Interviewer: The starting design is a nanobody against a NIPSNAP protein from Micromonosporaceae.

Target sequence: MIAEFRTYRCAAADLDRLAARLHAAAVPVLTDLGAEVLGPWNRIRPEGGELRYVVHWRDAAHQEQGWLEFARDRRWIEARRSPIAITIDRDVWSV

Nanobody sequence: QVQLVESGGGLVQPGRSLRLSCAASGYLLRDLDTAWYRQAPGKQRELVASIYLDGIINYADSVKGRFTISRDNGKNTVYLQMNSLKPEDTAVYYCNVNPPSYWGQGTQVTVSS

Predicted complex (target, then binder):
């Protein structure tokens, strides 16, 4: 089992739109690829908006292939046509 | 595992140009969204330009008309052409692919008299 912690940072004004995109597009796609998604959780900091969630993968191969298939899923492709300036940091753990 | 190597940074005078390269190994950049970010000392990392796997391109307002992102699928490389450089463009420039968000080590760009 792999736990992938993902932290997104954006402008405070973009946080609601970022969260909506995650719920409407990213989470359904990840779930259909066999991943389990925990969260998301969000907050406003002095630096801007912050959103965090965890993805559980069976193993490293599932994680690698999952992200490649995610990248070409039409739900994700359509959702990101309205761009949000974000920075994503990953922290990956074996469970 | 994806590895990204940035190159092309350096010290230049204001008004000059630089071309940054991001070469990838392990995966095809035509299958991933690629972006350039930059981080000035004491500042947060900010998006500069992005090129999506389907060819859609976005720029930060501060670089529109001066910077151009492009992808060469044959060389598995994404470029950032930076024209009319200003002291405010001084930063470490990072390549990123998303999903899932892999970062290169960065290349320093310094614009100074």

How does it sit?

Designer: All structures and binding effects here are computed, not measured. Numbering is sequential along each chain, with no antibody scheme. The binder's CDR1 and CDR2 loops lie against the target's helices, where binder Asp33 and Asp54 form salt bridges in the Arg80–Arg81 patch. In CDR3, Pro99 and Pro100 pack against target Trp67. Binder Ser101, Tyr37 and Trp103 hydrogen-bond to the target backbone at Ile86 and Ile88.

Interviewer: The first step mutates the binder with Tyr27Val, Leu32Met and Asn58Ser. Predicted binding?

Designer: It improves, making this the best design so far. Val27 gives up a hydrogen bond to target Glu64, and Ser58 has no steady contact. But Met32 packs against target Ala71, which leucine only grazed, and its backbone hydrogen-bonds to Arg80. Flexible methionine may fit better, though the three mutations are not separated.

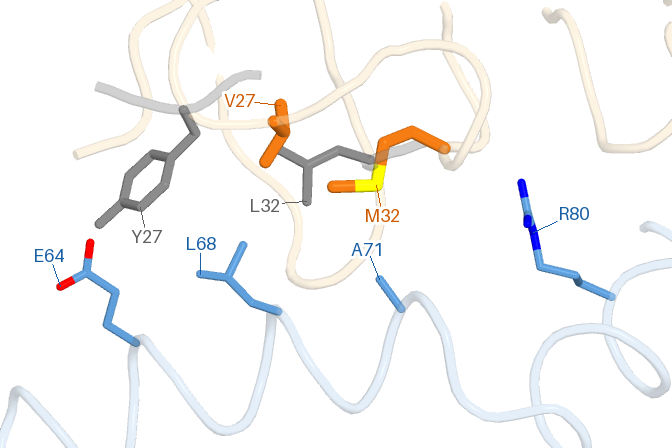
Tyr27Val and Leu32Met (old side chains gray, new orange) near target Glu64, Leu68, Ala71 and Arg80 (blue). Only one of the repeated predictions is pictured each time, with dashes for its possible hydrogen bonds; the description keeps to bonds found in a majority of the models.

Interviewer: How does Pro99His with Pro100Gly compare with that design?

Designer: It falls far short in predicted affinity, with no reliable pose. The prolines covered target Trp67, Phe70 and Ala71. Replacing them probably costs both nonpolar packing and loop stiffness.

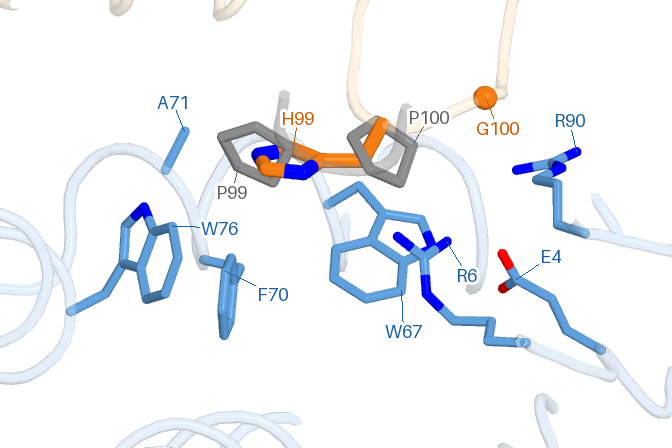
Pro99His and Pro100Gly near target Trp67, Phe70 and Ala71.

Interviewer: Do Leu53Val and Pro100Ile strengthen the hold?

Designer: No, predicted binding weakens. Of the target's Ile77, Arg80 and Arg81, the shorter Val53 keeps only Arg80. Ile100 still meets target Trp67 but loses Arg90 and the backbone hydrogen bond to Arg6.

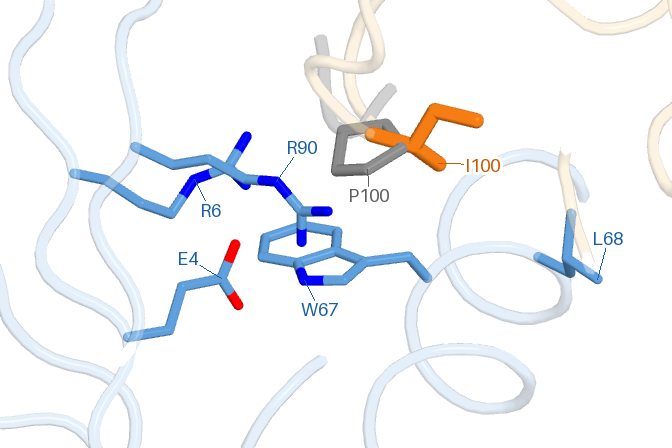
Pro100Ile near target Arg6, Trp67 and Arg90.

Interviewer: Val27Tyr, Met32Leu and Ser101Gly, and binding?

Designer: They impair it greatly in the prediction. Two are reversions, and Leu32 loses methionine's contacts. Gly101 also loses serine's packing and hydrogen bond at target Ile88, plausibly loosening CDR3 from that strand.

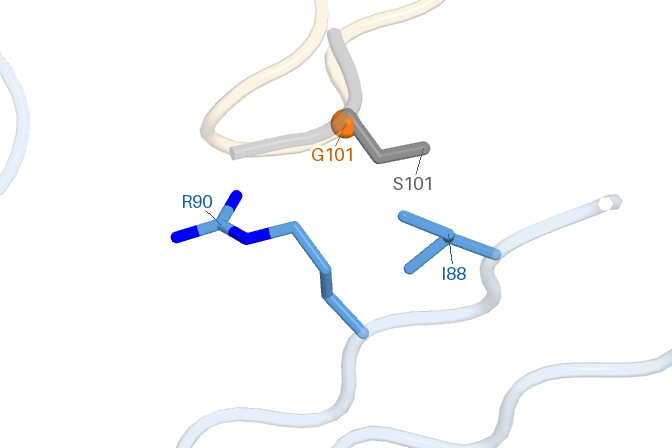
Ser101Gly near target Ile88 and Arg90.

Interviewer: Where do Leu53Thr and Ser101Asp stand?

Designer: Far behind in predicted affinity, without a dependable pose. Threonine is shorter and more polar than the leucine against target Ile77. Aspartate might attract target Arg90, but cannot donate a hydrogen bond as serine's hydroxyl can.

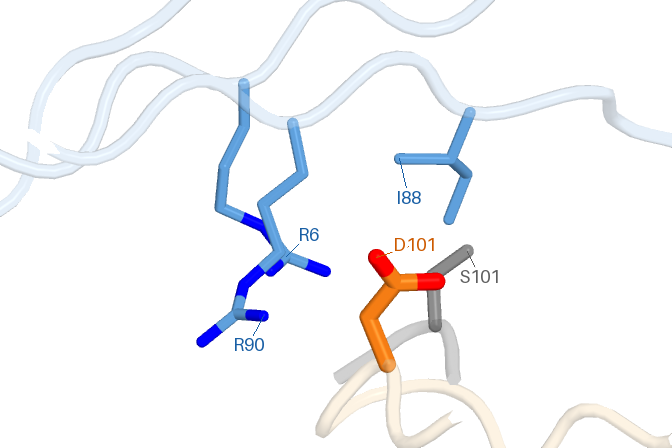
Ser101Asp near target Arg6, Ile88 and Arg90.

Interviewer: Do Ile56Ala and Pro99Thr tighten binding?

Designer: No, it is predicted to be much weaker, and the placement is uncertain. Ile56 rested on target Pro83, and Pro99 on Trp67, Phe70 and Ala71, so both nonpolar contacts may suffer.

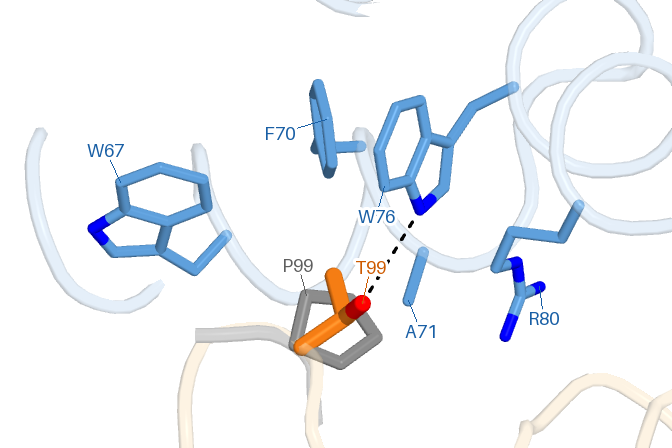
Pro99Thr near target Trp67, Phe70 and Ala71.

Interviewer: What about Asp31Gly with Leu53Met?

Designer: Predicted binding drops sharply, with no convincing pose. Glycine cannot keep Asp31's salt bridge to target Arg72, and methionine may not reproduce leucine's branched fit against Ile77.

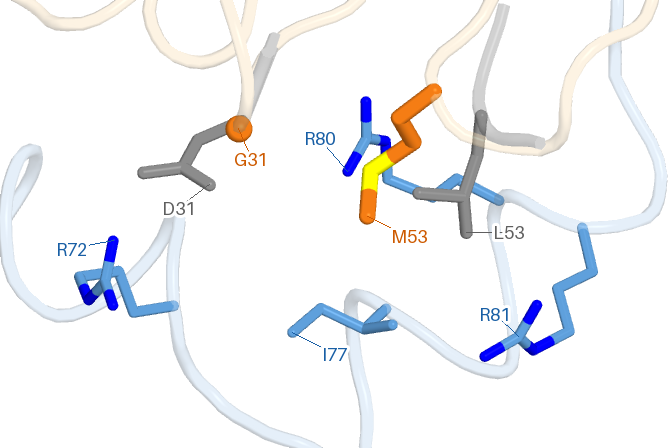
Asp31Gly and Leu53Met, overlaid on the earlier pose, near target Arg72, Ile77, Arg80 and Arg81.

Interviewer: How do Gly26Leu, Tyr52Trp and Asp54Leu compare?

Designer: They fall well short in the prediction, and the binder finds no clear position. Leu54 removes the charge that paired with target Arg81. The others add bulk where Gly26 brushed target Leu68 and Tyr52 met Pro83.

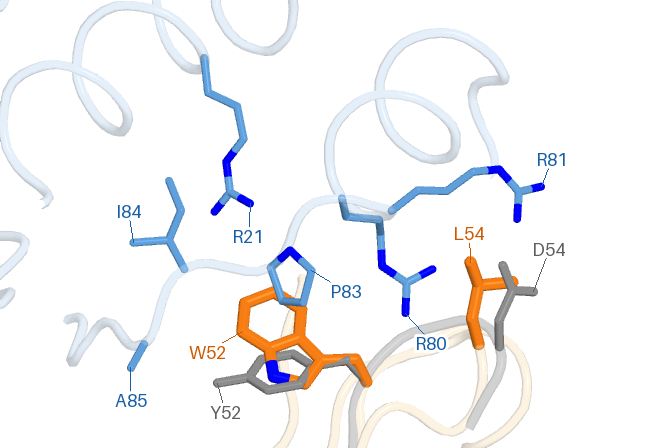
Tyr52Trp and Asp54Leu, overlaid on the earlier pose, near target Arg80, Arg81 and Pro83.

Interviewer: Do Asn98Leu and Ser101Asn help the binder hold on?

Designer: No, modelled binding is far weaker, with no trustworthy pose. Asn98 only skimmed target Arg6, Ile86 and Ile88. Asparagine at 101 can donate hydrogen bonds, but may be too large for serine's place beside target Ile88.

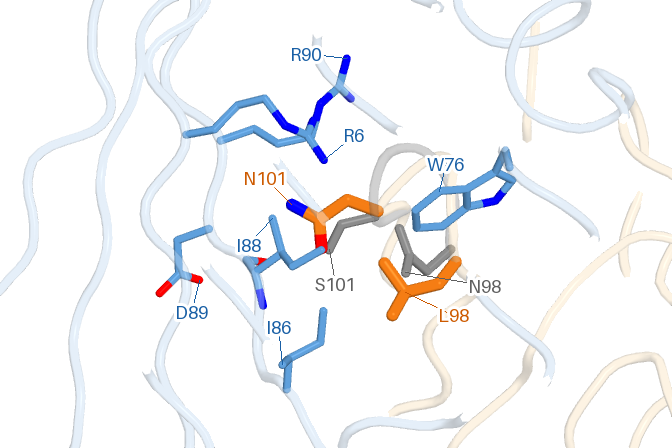
Asn98Leu and Ser101Asn, overlaid on the earlier pose, near target Arg6, Ile86 and Ile88.

Interviewer: The effect of Asp33Tyr, Leu53Tyr and Pro100Glu?

Designer: A large predicted loss, and an unresolved pose. Tyr33 forfeits the salt bridge to target Arg80, Tyr53 adds bulk beside it, and Glu100 puts charge where proline lay against Trp67. Any could contribute.

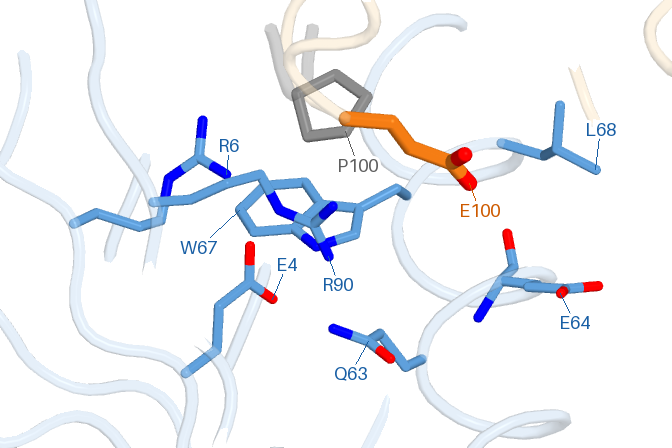
Pro100Glu near target Arg6, Trp67 and Arg90.

Interviewer: How do Gly26Ser, Asp31Glu and Ser101Lys measure up?

Designer: Far below the best design so far in predicted affinity, with no settled pose. Ser26 enlarges a marginal contact, and Glu31 lengthens the acid facing target Arg72. Lys101 is the likelier culprit, bringing a long, positive side chain beside target Arg90.

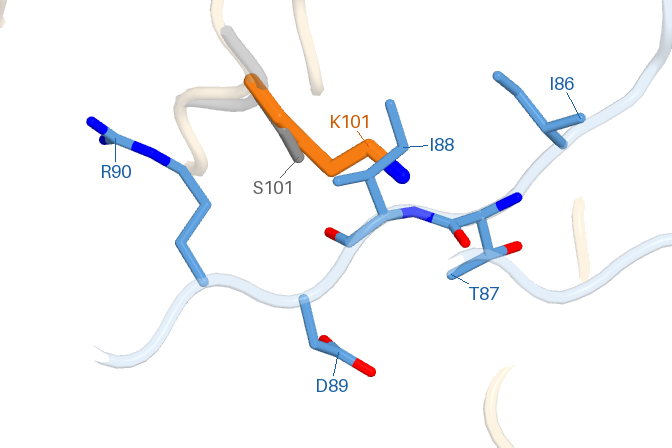
Ser101Lys, overlaid on the earlier pose, near target Ile88 and Arg90.

Interviewer: Do Leu53Trp and Pro99Ile strengthen the grip?

Designer: No, the predicted grip is much weaker and the pose unreliable. Both stay hydrophobic, which suggests that shape matters against target Ile77 and Trp67.

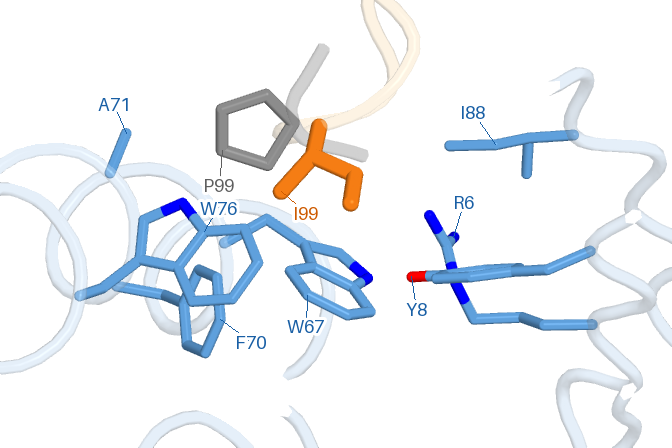
Pro99Ile near target Trp67, Phe70 and Ala71.

Interviewer: Met32Leu with Tyr52Leu, and binding?

Designer: They impair it in the prediction. Leu52 trades target Pro83 for Arg80, while Leu32 loses the backbone hydrogen bond and only grazes Ala71. As in the earlier reversion at 32, binder Leu53 leaves target Ile77, hinting that methionine helps seat the neighbouring loop.

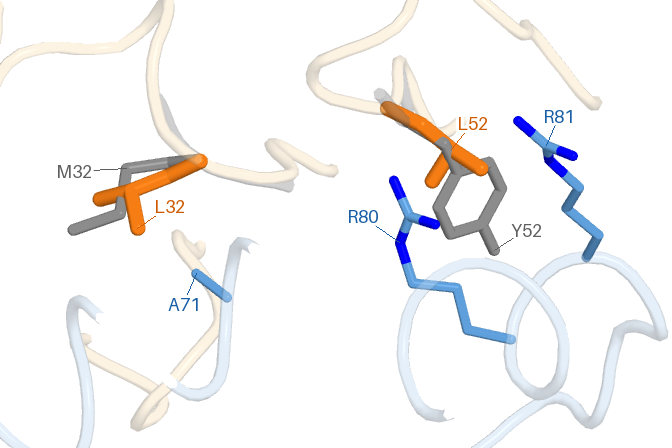
Met32Leu and Tyr52Leu, with the old binder overlaid on the new pose, near target Ala71, Arg80 and Arg81.

Interviewer: How does Met32Leu fare alongside Asn98Leu and Ser101Asn?

Designer: Far short in predicted affinity, without a credible pose. The CDR3 pair by target Ile88 already fared that way, so this says little about position 32.

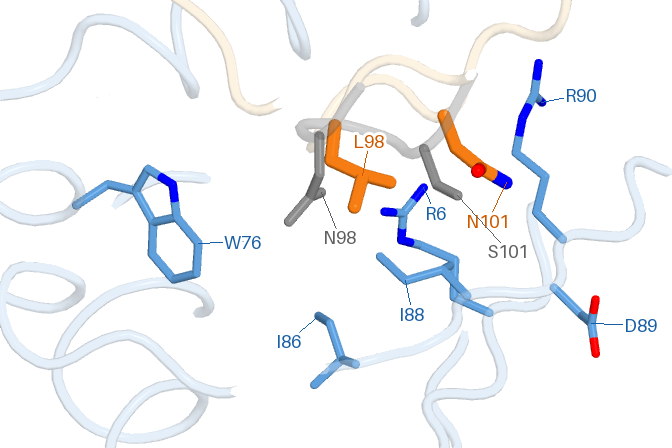
Asn98Leu and Ser101Asn near target Arg6, Ile86 and Ile88.

Interviewer: Do Leu53Tyr and Pro100Arg give a stronger hold?

Designer: No, a much weaker one is predicted. Arg100 keeps proline's contacts and gains a salt bridge to target Glu64, but sits near the like-charged Arg90. Tyr53 loses target Arg81, and both Asp54's salt bridge and Met32's hydrogen bond disappear. Those costs apparently outweigh the gain.

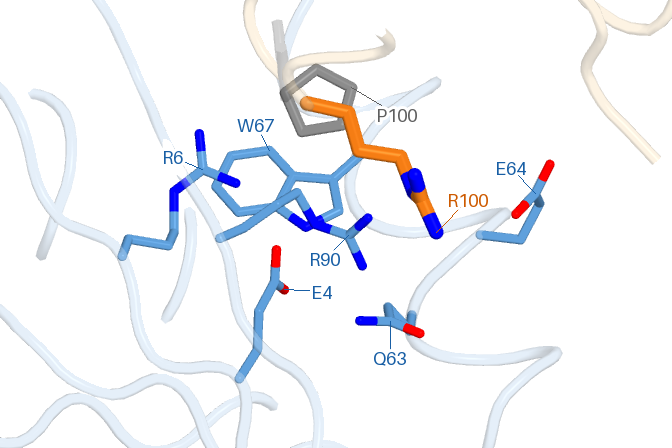
Pro100Arg near target Glu64, Trp67 and Arg90.

Interviewer: What do Leu28Asp and Tyr102Asp do?

Designer: They improve predicted binding, and this becomes the best design so far. Tyr102 only brushed target Arg90, whereas Asp102 forms a salt bridge with it. That is the likely reason, since position 28 has no steady contact before or after, though neither mutation appears alone.

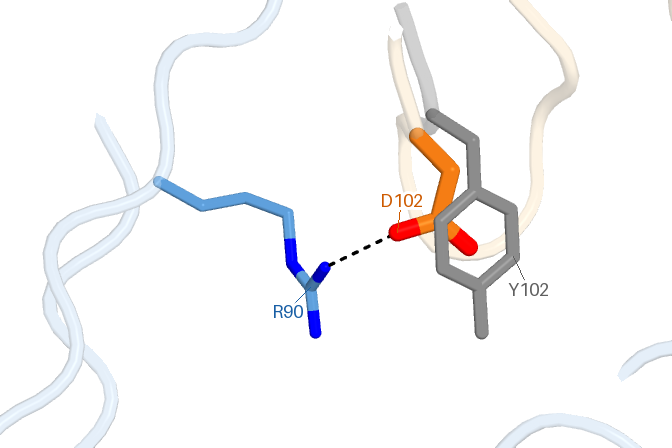
Tyr102Asp beside target Arg90.

Interviewer: How do Asn98Trp, Pro99Met and Ser101Leu compare with that?

Designer: They fall far short in the prediction, with no firm pose. All add bulk to CDR3, probably crowding target Trp67 and Ile88, where proline and serine fitted.

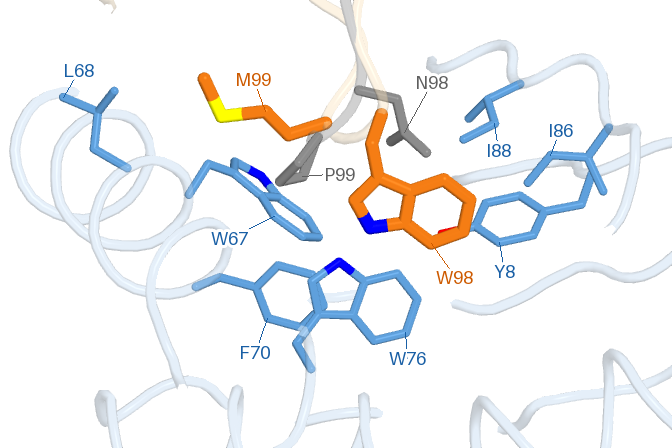
Asn98Trp and Pro99Met near target Trp67, Phe70 and Ile88.

Interviewer: Which design is best overall?

Designer: The one carrying Tyr27Val, Leu28Asp, Leu32Met, Asn58Ser and Tyr102Asp. Its predicted binding is far better than the start's, and its interface is modelled with confidence.

Final sequence: QVQLVESGGGLVQPGRSLRLSCAASGVDLRDMDTAWYRQAPGKQRELVASIYLDGIISYADSVKGRFTISRDNGKNTVYLQMNSLKPEDTAVYYCNVNPPSDWGQGTQVTVSS

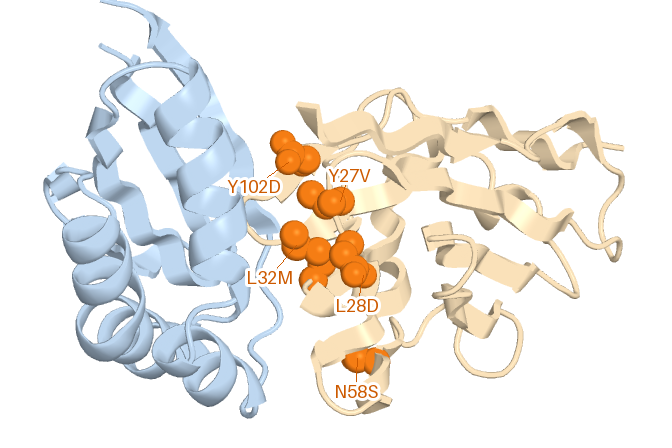
The final complex, target pale blue and binder pale orange, with side chains that differ from the start as orange spheres.

Interviewer: What does this target want from a binder?

Designer: The predictions favor aspartates at binder positions 31, 33, 54 and 102, facing target Arg72, Arg80, Arg81 and Arg90 respectively. They favor compact, rigid prolines at 99 and 100 against target Trp67, and a small serine at 101 bonding to the Ile88 backbone. Binder Met32 suits target Ala71, Leu53 suits Ile77, and Tyr52 and Ile56 cover Pro83, while Tyr37 bonds to the Ile86 backbone.

They disfavor removing those acids, placing positive charge near target Arg90, and replacing binder Leu53 or residues 99 to 101. Because the mutations come in groups, each single-position preference remains an inference.